Biochemist: What is the target, and where does the binder sit?

Structural biologist: It is the bleomycin resistance protein. The site is mostly loops and strands, with part of a helix. Nothing here is measured in a lab: structures and outcomes alike are computer predictions.

Biochemist: The binder is a nanobody, and both chains are numbered sequentially.

Target: MFSIEQAKQMAKRLRASLESRNQAVTHSTALETVAHQLGYKDWNTASAMLPLEDTQPAITFDKAIPILRMFDETKAREFYLDFLGFSVEFEHRFEADLPLYLGITRNGLQLHLSEHHGDASPGSTIFVPMQNIELLRDELQGKRYGYGRPDIVHQGWGQVLEVYDPFGNRIRFCQS

Starting nanobody, our first baseline: EVQLVESGGGLVQAGGSLRLSCVASGITIEDNVMAWYRQPPGNERDWVATIDGETTFYADSVKGRFTVSRDNAKNTLYLQMNSLEPEDTATYYCWDFTDWIWGQGTLVTVSS

Is T98I, in the binder's CDR3, an upgrade or a downgrade?

Structural biologist: A large predicted downgrade. Thr98 hydrogen-bonds to the backbone of target Gly146. Isoleucine has no hydroxyl to do that, and the variant finds no reliable pose.

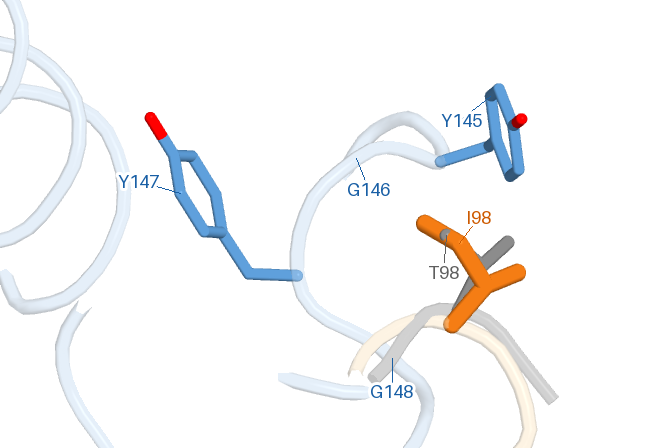
T98I near target Gly146 and Tyr147, with the old side chain gray, the new one orange and target residues blue. Each close-up shows one of several predicted models, with close polar atoms joined by dashes; the text goes by what most predictions agree on, which may be fewer bonds.

Biochemist: Following T98D, how does binding compare with the baseline?

Structural biologist: It is predicted to be far worse, with no trustworthy pose. Aspartate is polar but charged and normally cannot donate a hydrogen bond, so it may be a poor substitute beside target Gly146.

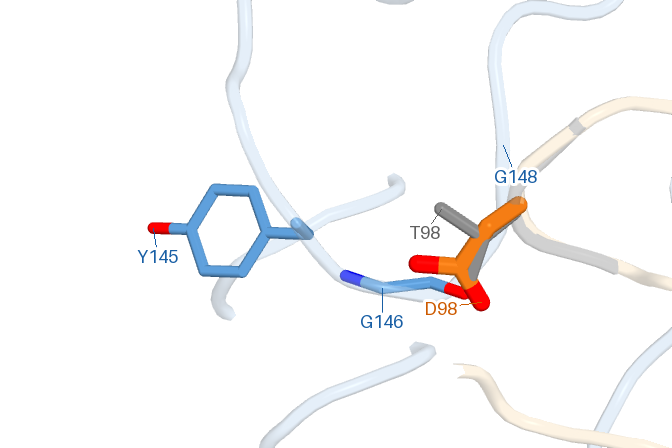
T98D laid onto the baseline pose, near target Tyr145, Gly146 and Gly148.

Biochemist: Does D52E, in CDR2, bind more or less avidly?

Structural biologist: Much less avidly, by prediction. Asp52 forms a salt bridge with target Lys75 and a hydrogen bond with Tyr147, close to the like-charged Glu78. Glutamate keeps the charge yet yields no dependable pose, suggesting that reach matters.

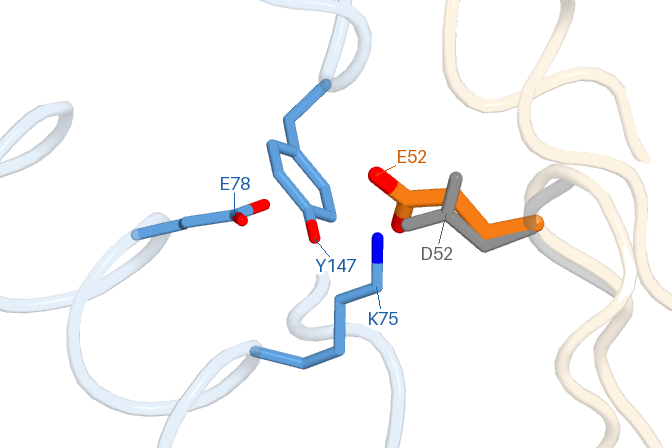
D52E laid onto the baseline pose, near target Lys75, Glu78 and Tyr147.

Biochemist: Is W95L, in CDR3, an improvement?

Structural biologist: No, a large predicted regression. Trp95 rests against target Tyr164, and with leucine the docking becomes uncertain. The big ring may supply contact, support the binder's own loop, or both.

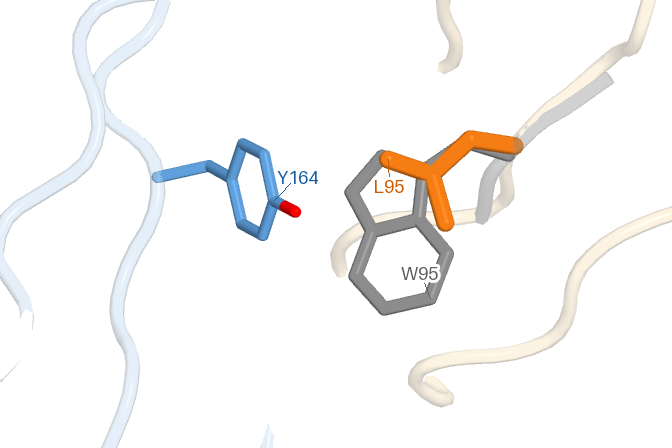
W95L near target Tyr164.

Biochemist: I need a binder at least as good as the baseline. Does F57V, in CDR2, clear that bar?

Structural biologist: Yes, it roughly matches it in prediction. Phe57 lies against target Phe71, Asp72, Lys75, Pro166 and Phe167; valine gives up Lys75 and Pro166. Neighbours may compensate: binder Thr55 picks up Lys75, and Trp47 trades target Pro122 for Pro166. Without a gain, Phe57 stays.

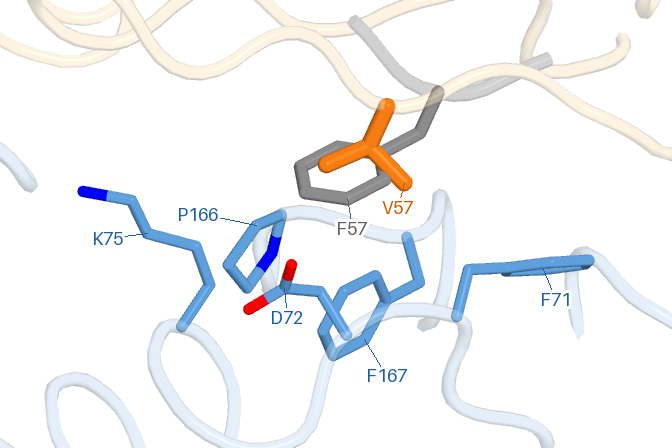
F57V among target Phe71, Asp72, Lys75, Pro166 and Phe167.

Biochemist: Is T98L an upgrade or a downgrade?

Structural biologist: A predicted downgrade, though milder than the earlier swaps there. Leucine loses the hydrogen bond and only grazes target Tyr145, Gly146, Gly148 and Arg149. All these replacements lack threonine's hydroxyl, the likely common cause.

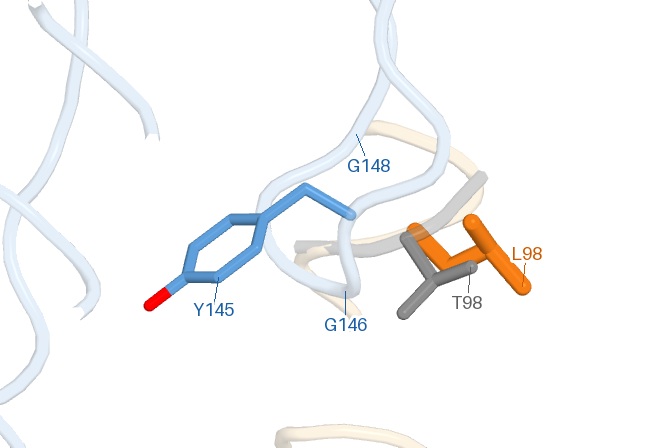
T98L near target Tyr145, Gly146 and Gly148.

Biochemist: How does D52G compare with the baseline?

Structural biologist: Predicted binding is far worse, and no convincing pose emerges. Glycine removes the side chain that engages target Lys75 and Tyr147. Any relief from Glu78's repulsion apparently cannot make up for that.

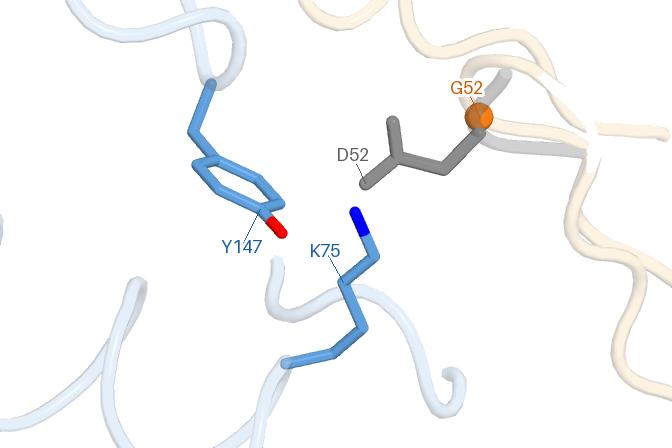
D52G laid onto the baseline pose, near target Lys75 and Tyr147.

Biochemist: Does F57Y bind more or less avidly?

Structural biologist: Much less avidly, the prediction says, with no settled pose. Tyrosine adds only a hydroxyl, which may be awkward to accommodate in the largely nonpolar patch of target Phe71, Pro166 and Phe167.

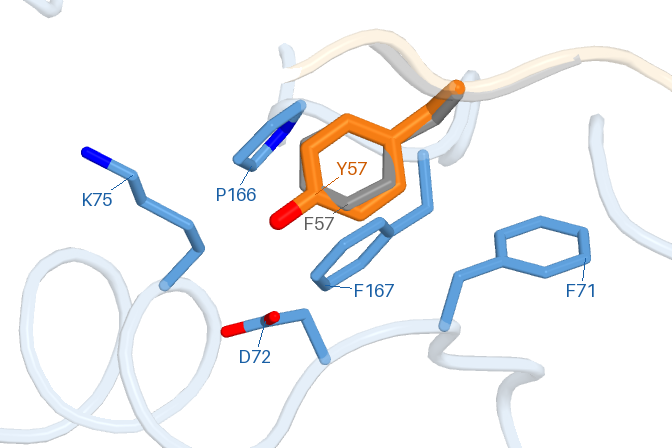
F57Y laid onto the baseline pose, among target Phe71, Pro166 and Phe167.

Biochemist: Is T55Y, in CDR2, an improvement?

Structural biologist: Yes, a large predicted improvement. Thr55 only brushes target Lys75, whereas tyrosine packs against both Asp72 and Lys75. Its broad ring probably covers surface that threonine cannot reach. Binder Trp95 loses contact with target Tyr164, evidently at a tolerable cost. T55Y joins the baseline.

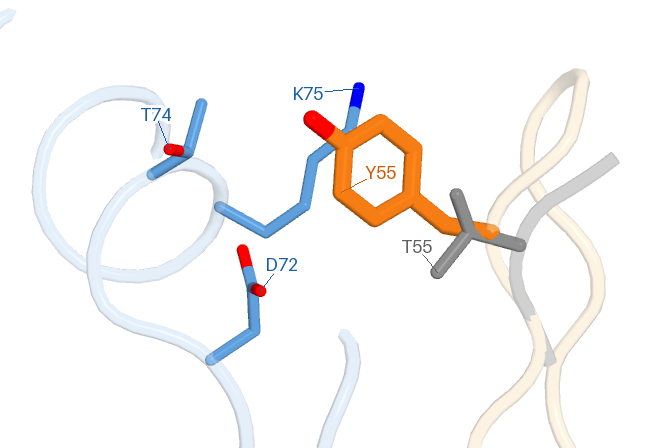
T55Y near target Asp72, Thr74 and Lys75.

Biochemist: With Tyr55 in place, does F57Y at least match the baseline?

Structural biologist: No, it is predicted to fall far short. This time there is a pose: tyrosine keeps phenylalanine's partners except target Pro166, and binder Trp95 regains Tyr164. Valine gives up Pro166 harmlessly, so that loss alone is a weak explanation; the hydroxyl remains a suspect.

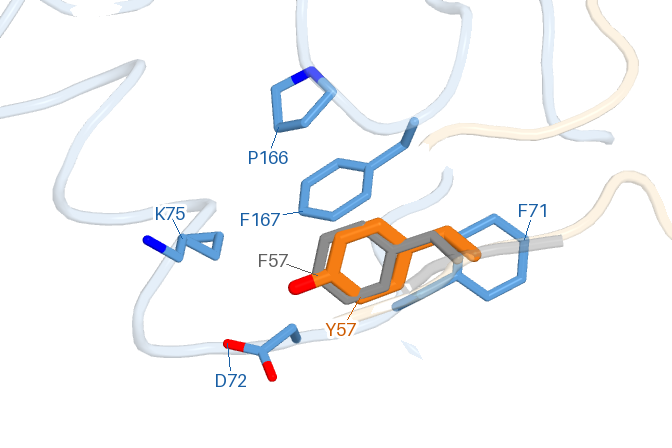
F57Y among target Phe71, Asp72, Lys75, Pro166 and Phe167.

Biochemist: Is F97Y, in CDR3, an upgrade or a downgrade?

Structural biologist: Neither; a predicted sideways move. Phe97 contacts target Tyr147, Tyr164 and Asp165, and makes a backbone-to-backbone hydrogen bond with Gly148. Tyrosine keeps both aromatic partners but hydrogen-bonds to Asp165's backbone instead, while binder Trp102 leaves Tyr164. The changes seem to cancel, and the baseline stands.

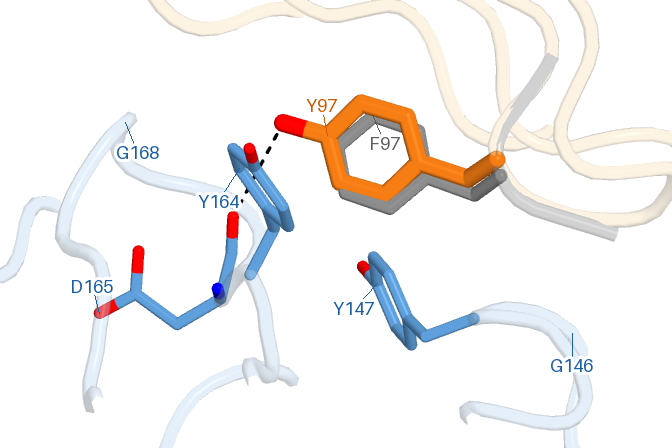
F97Y near target Tyr147, Tyr164 and Asp165.

Biochemist: Following F57D, how does the binder compare?

Structural biologist: It is expected to bind far worse, and cannot be placed with confidence. A negative charge replaces the ring beside target Phe71, Phe167 and the acidic Asp72, plausibly costing packing and adding repulsion.

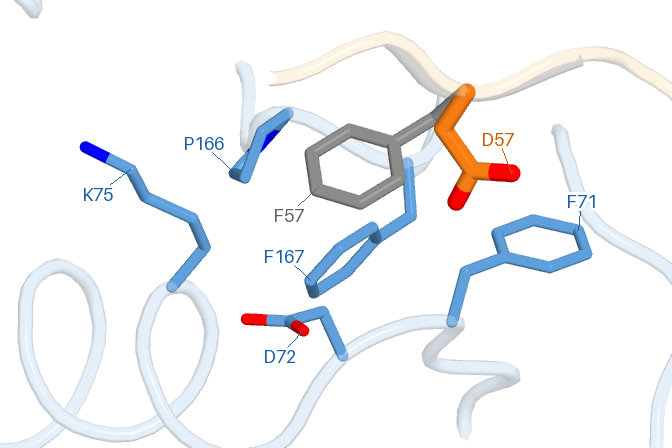
F57D laid onto the baseline pose, near target Phe71, Asp72 and Phe167.

Biochemist: Does F57L bind more or less avidly?

Structural biologist: Far less avidly, as modelled. Leucine keeps phenylalanine's partners except target Phe71, and binder Trp47 loses Pro122. Binder Tyr55 gains a hydrogen bond to Asp72 and Trp95 regains Tyr164, without rescuing it. Phe71 may be the important loss, since valine retains it, though on the earlier baseline.

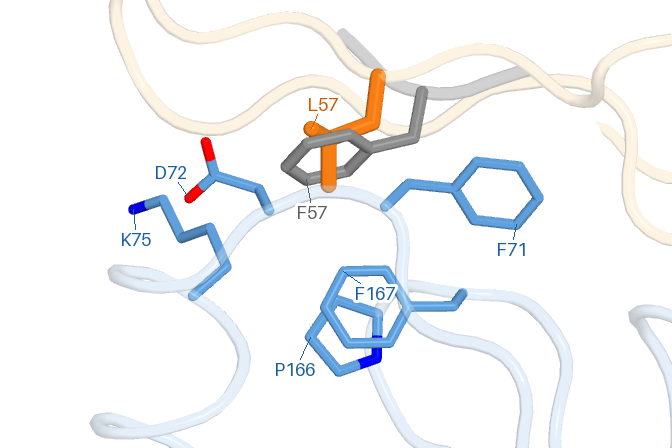
F57L among target Phe71, Asp72, Lys75, Pro166 and Phe167.

Biochemist: Does F57M represent an improvement?

Structural biologist: No, a large predicted regression. Like leucine, methionine misses target Phe71, and binder Trp47 again loses Pro122. Being hydrophobic appears insufficient here. Reaching Phe71 without bringing in a polar group would fit all these variants.

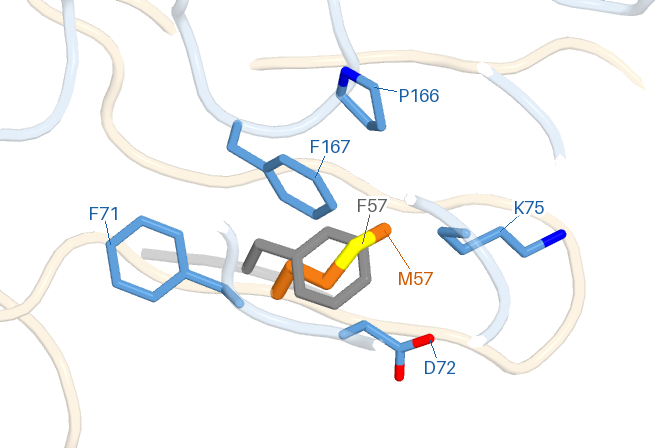
F57M among target Phe71, Asp72, Lys75, Pro166 and Phe167.

Biochemist: Is D52Y at least as good as the baseline?

Structural biologist: No, it falls far short in prediction, without a credible pose. In this baseline Asp52 no longer hydrogen-bonds to target Tyr147 but keeps its salt bridge to Lys75. Tyrosine removes the charge and adds bulk. Together with glutamate and glycine, this points to a need for a short acid.

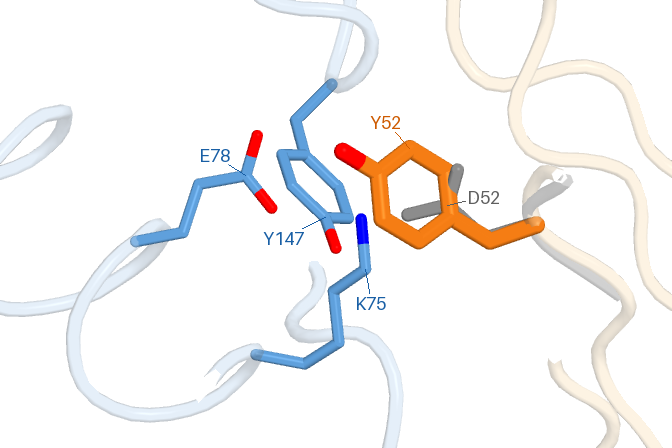
D52Y laid onto the baseline pose, near target Lys75, Glu78 and Tyr147.

Biochemist: Is F97M an upgrade or a downgrade?

Structural biologist: A predicted upgrade. Methionine keeps only target Tyr164, giving up Tyr147, Asp165 and the Gly148 hydrogen bond. Binder Trp95 regains Tyr164, while Trp102 loses it and Trp100 loses Pro150. A flexible side chain might let CDR3 settle better, but the contacts do not explain the gain. F97M is carried forward.

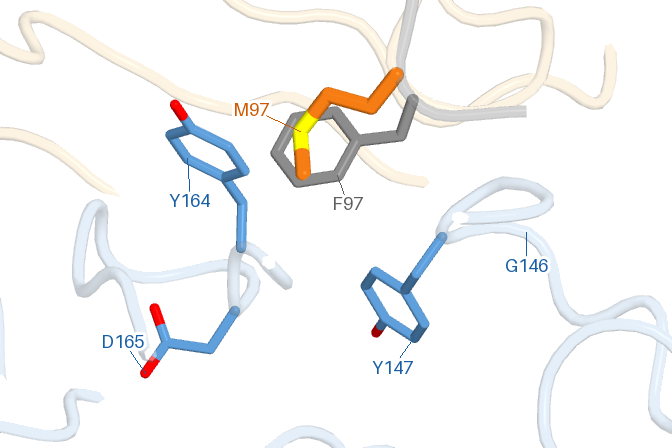
F97M near target Tyr147, Tyr164 and Asp165.

Biochemist: Following T50G, in CDR2, how does binding compare with the baseline?

Structural biologist: It is predicted to be worse. Thr50 both packs against target Pro166 and hydrogen-bonds to its backbone. Glycine makes no lasting contact, and binder Asp60 slips off target Pro122. Threonine probably helps anchor this region, so it stays.

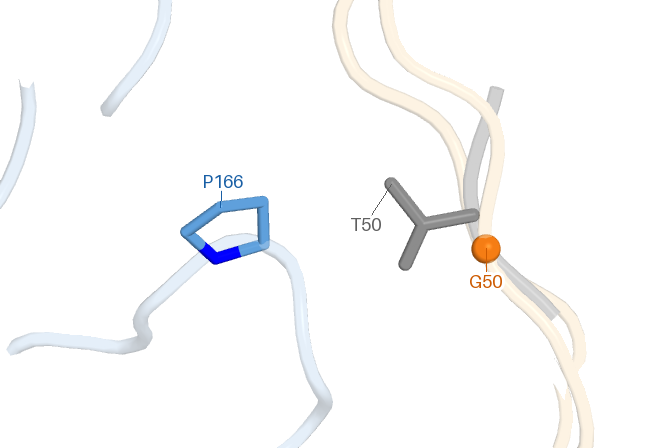
T50G near target Pro166.

Biochemist: Which design is best overall?

Structural biologist: T55Y+F97M, which has a confidently modelled interface and is predicted to bind far better than the start.

Final nanobody: EVQLVESGGGLVQAGGSLRLSCVASGITIEDNVMAWYRQPPGNERDWVATIDGEYTFYADSVKGRFTVSRDNAKNTLYLQMNSLEPEDTATYYCWDMTDWIWGQGTLVTVSS

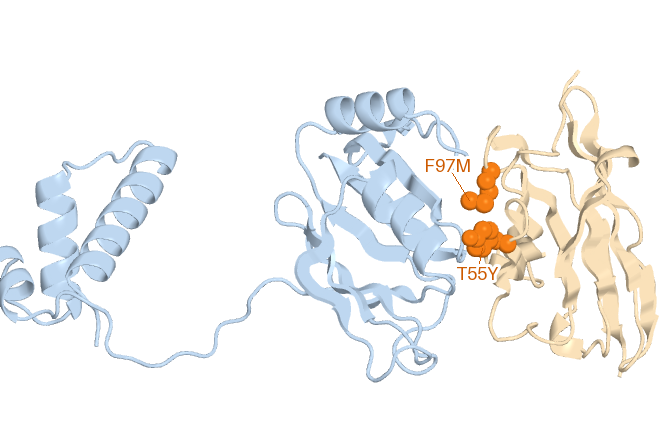
The final complex, target pale blue and binder pale orange, with the side chains changed from the start as orange spheres.

Biochemist: So what does this target want from a binder?

Structural biologist: In CDR2, the predictions favor a short acid at 52 for target Lys75, tyrosine at 55 across Asp72 and Lys75, and threonine at 50 for Pro166's backbone. They favor phenylalanine at 57 against target Phe71 and Phe167, with valine tolerated on the starting design.

In CDR3, they favor threonine at 98 for target Gly146's backbone, and tryptophan at 95 with methionine at 97 against Tyr164, which binder Trp100 also touches. Binder Val33 meets target Gly146 and Tyr147, framework Trp47 covers Phe71, Pro122, Phe167 and Gly168, and Asp60 pairs with Arg69, though no swap tests those positions or Trp100.

They disfavor removing the hydroxyl at binder position 50 or 98, changing the length or charge at 52, leucine at 95, and tyrosine, aspartate, leucine or methionine at 57.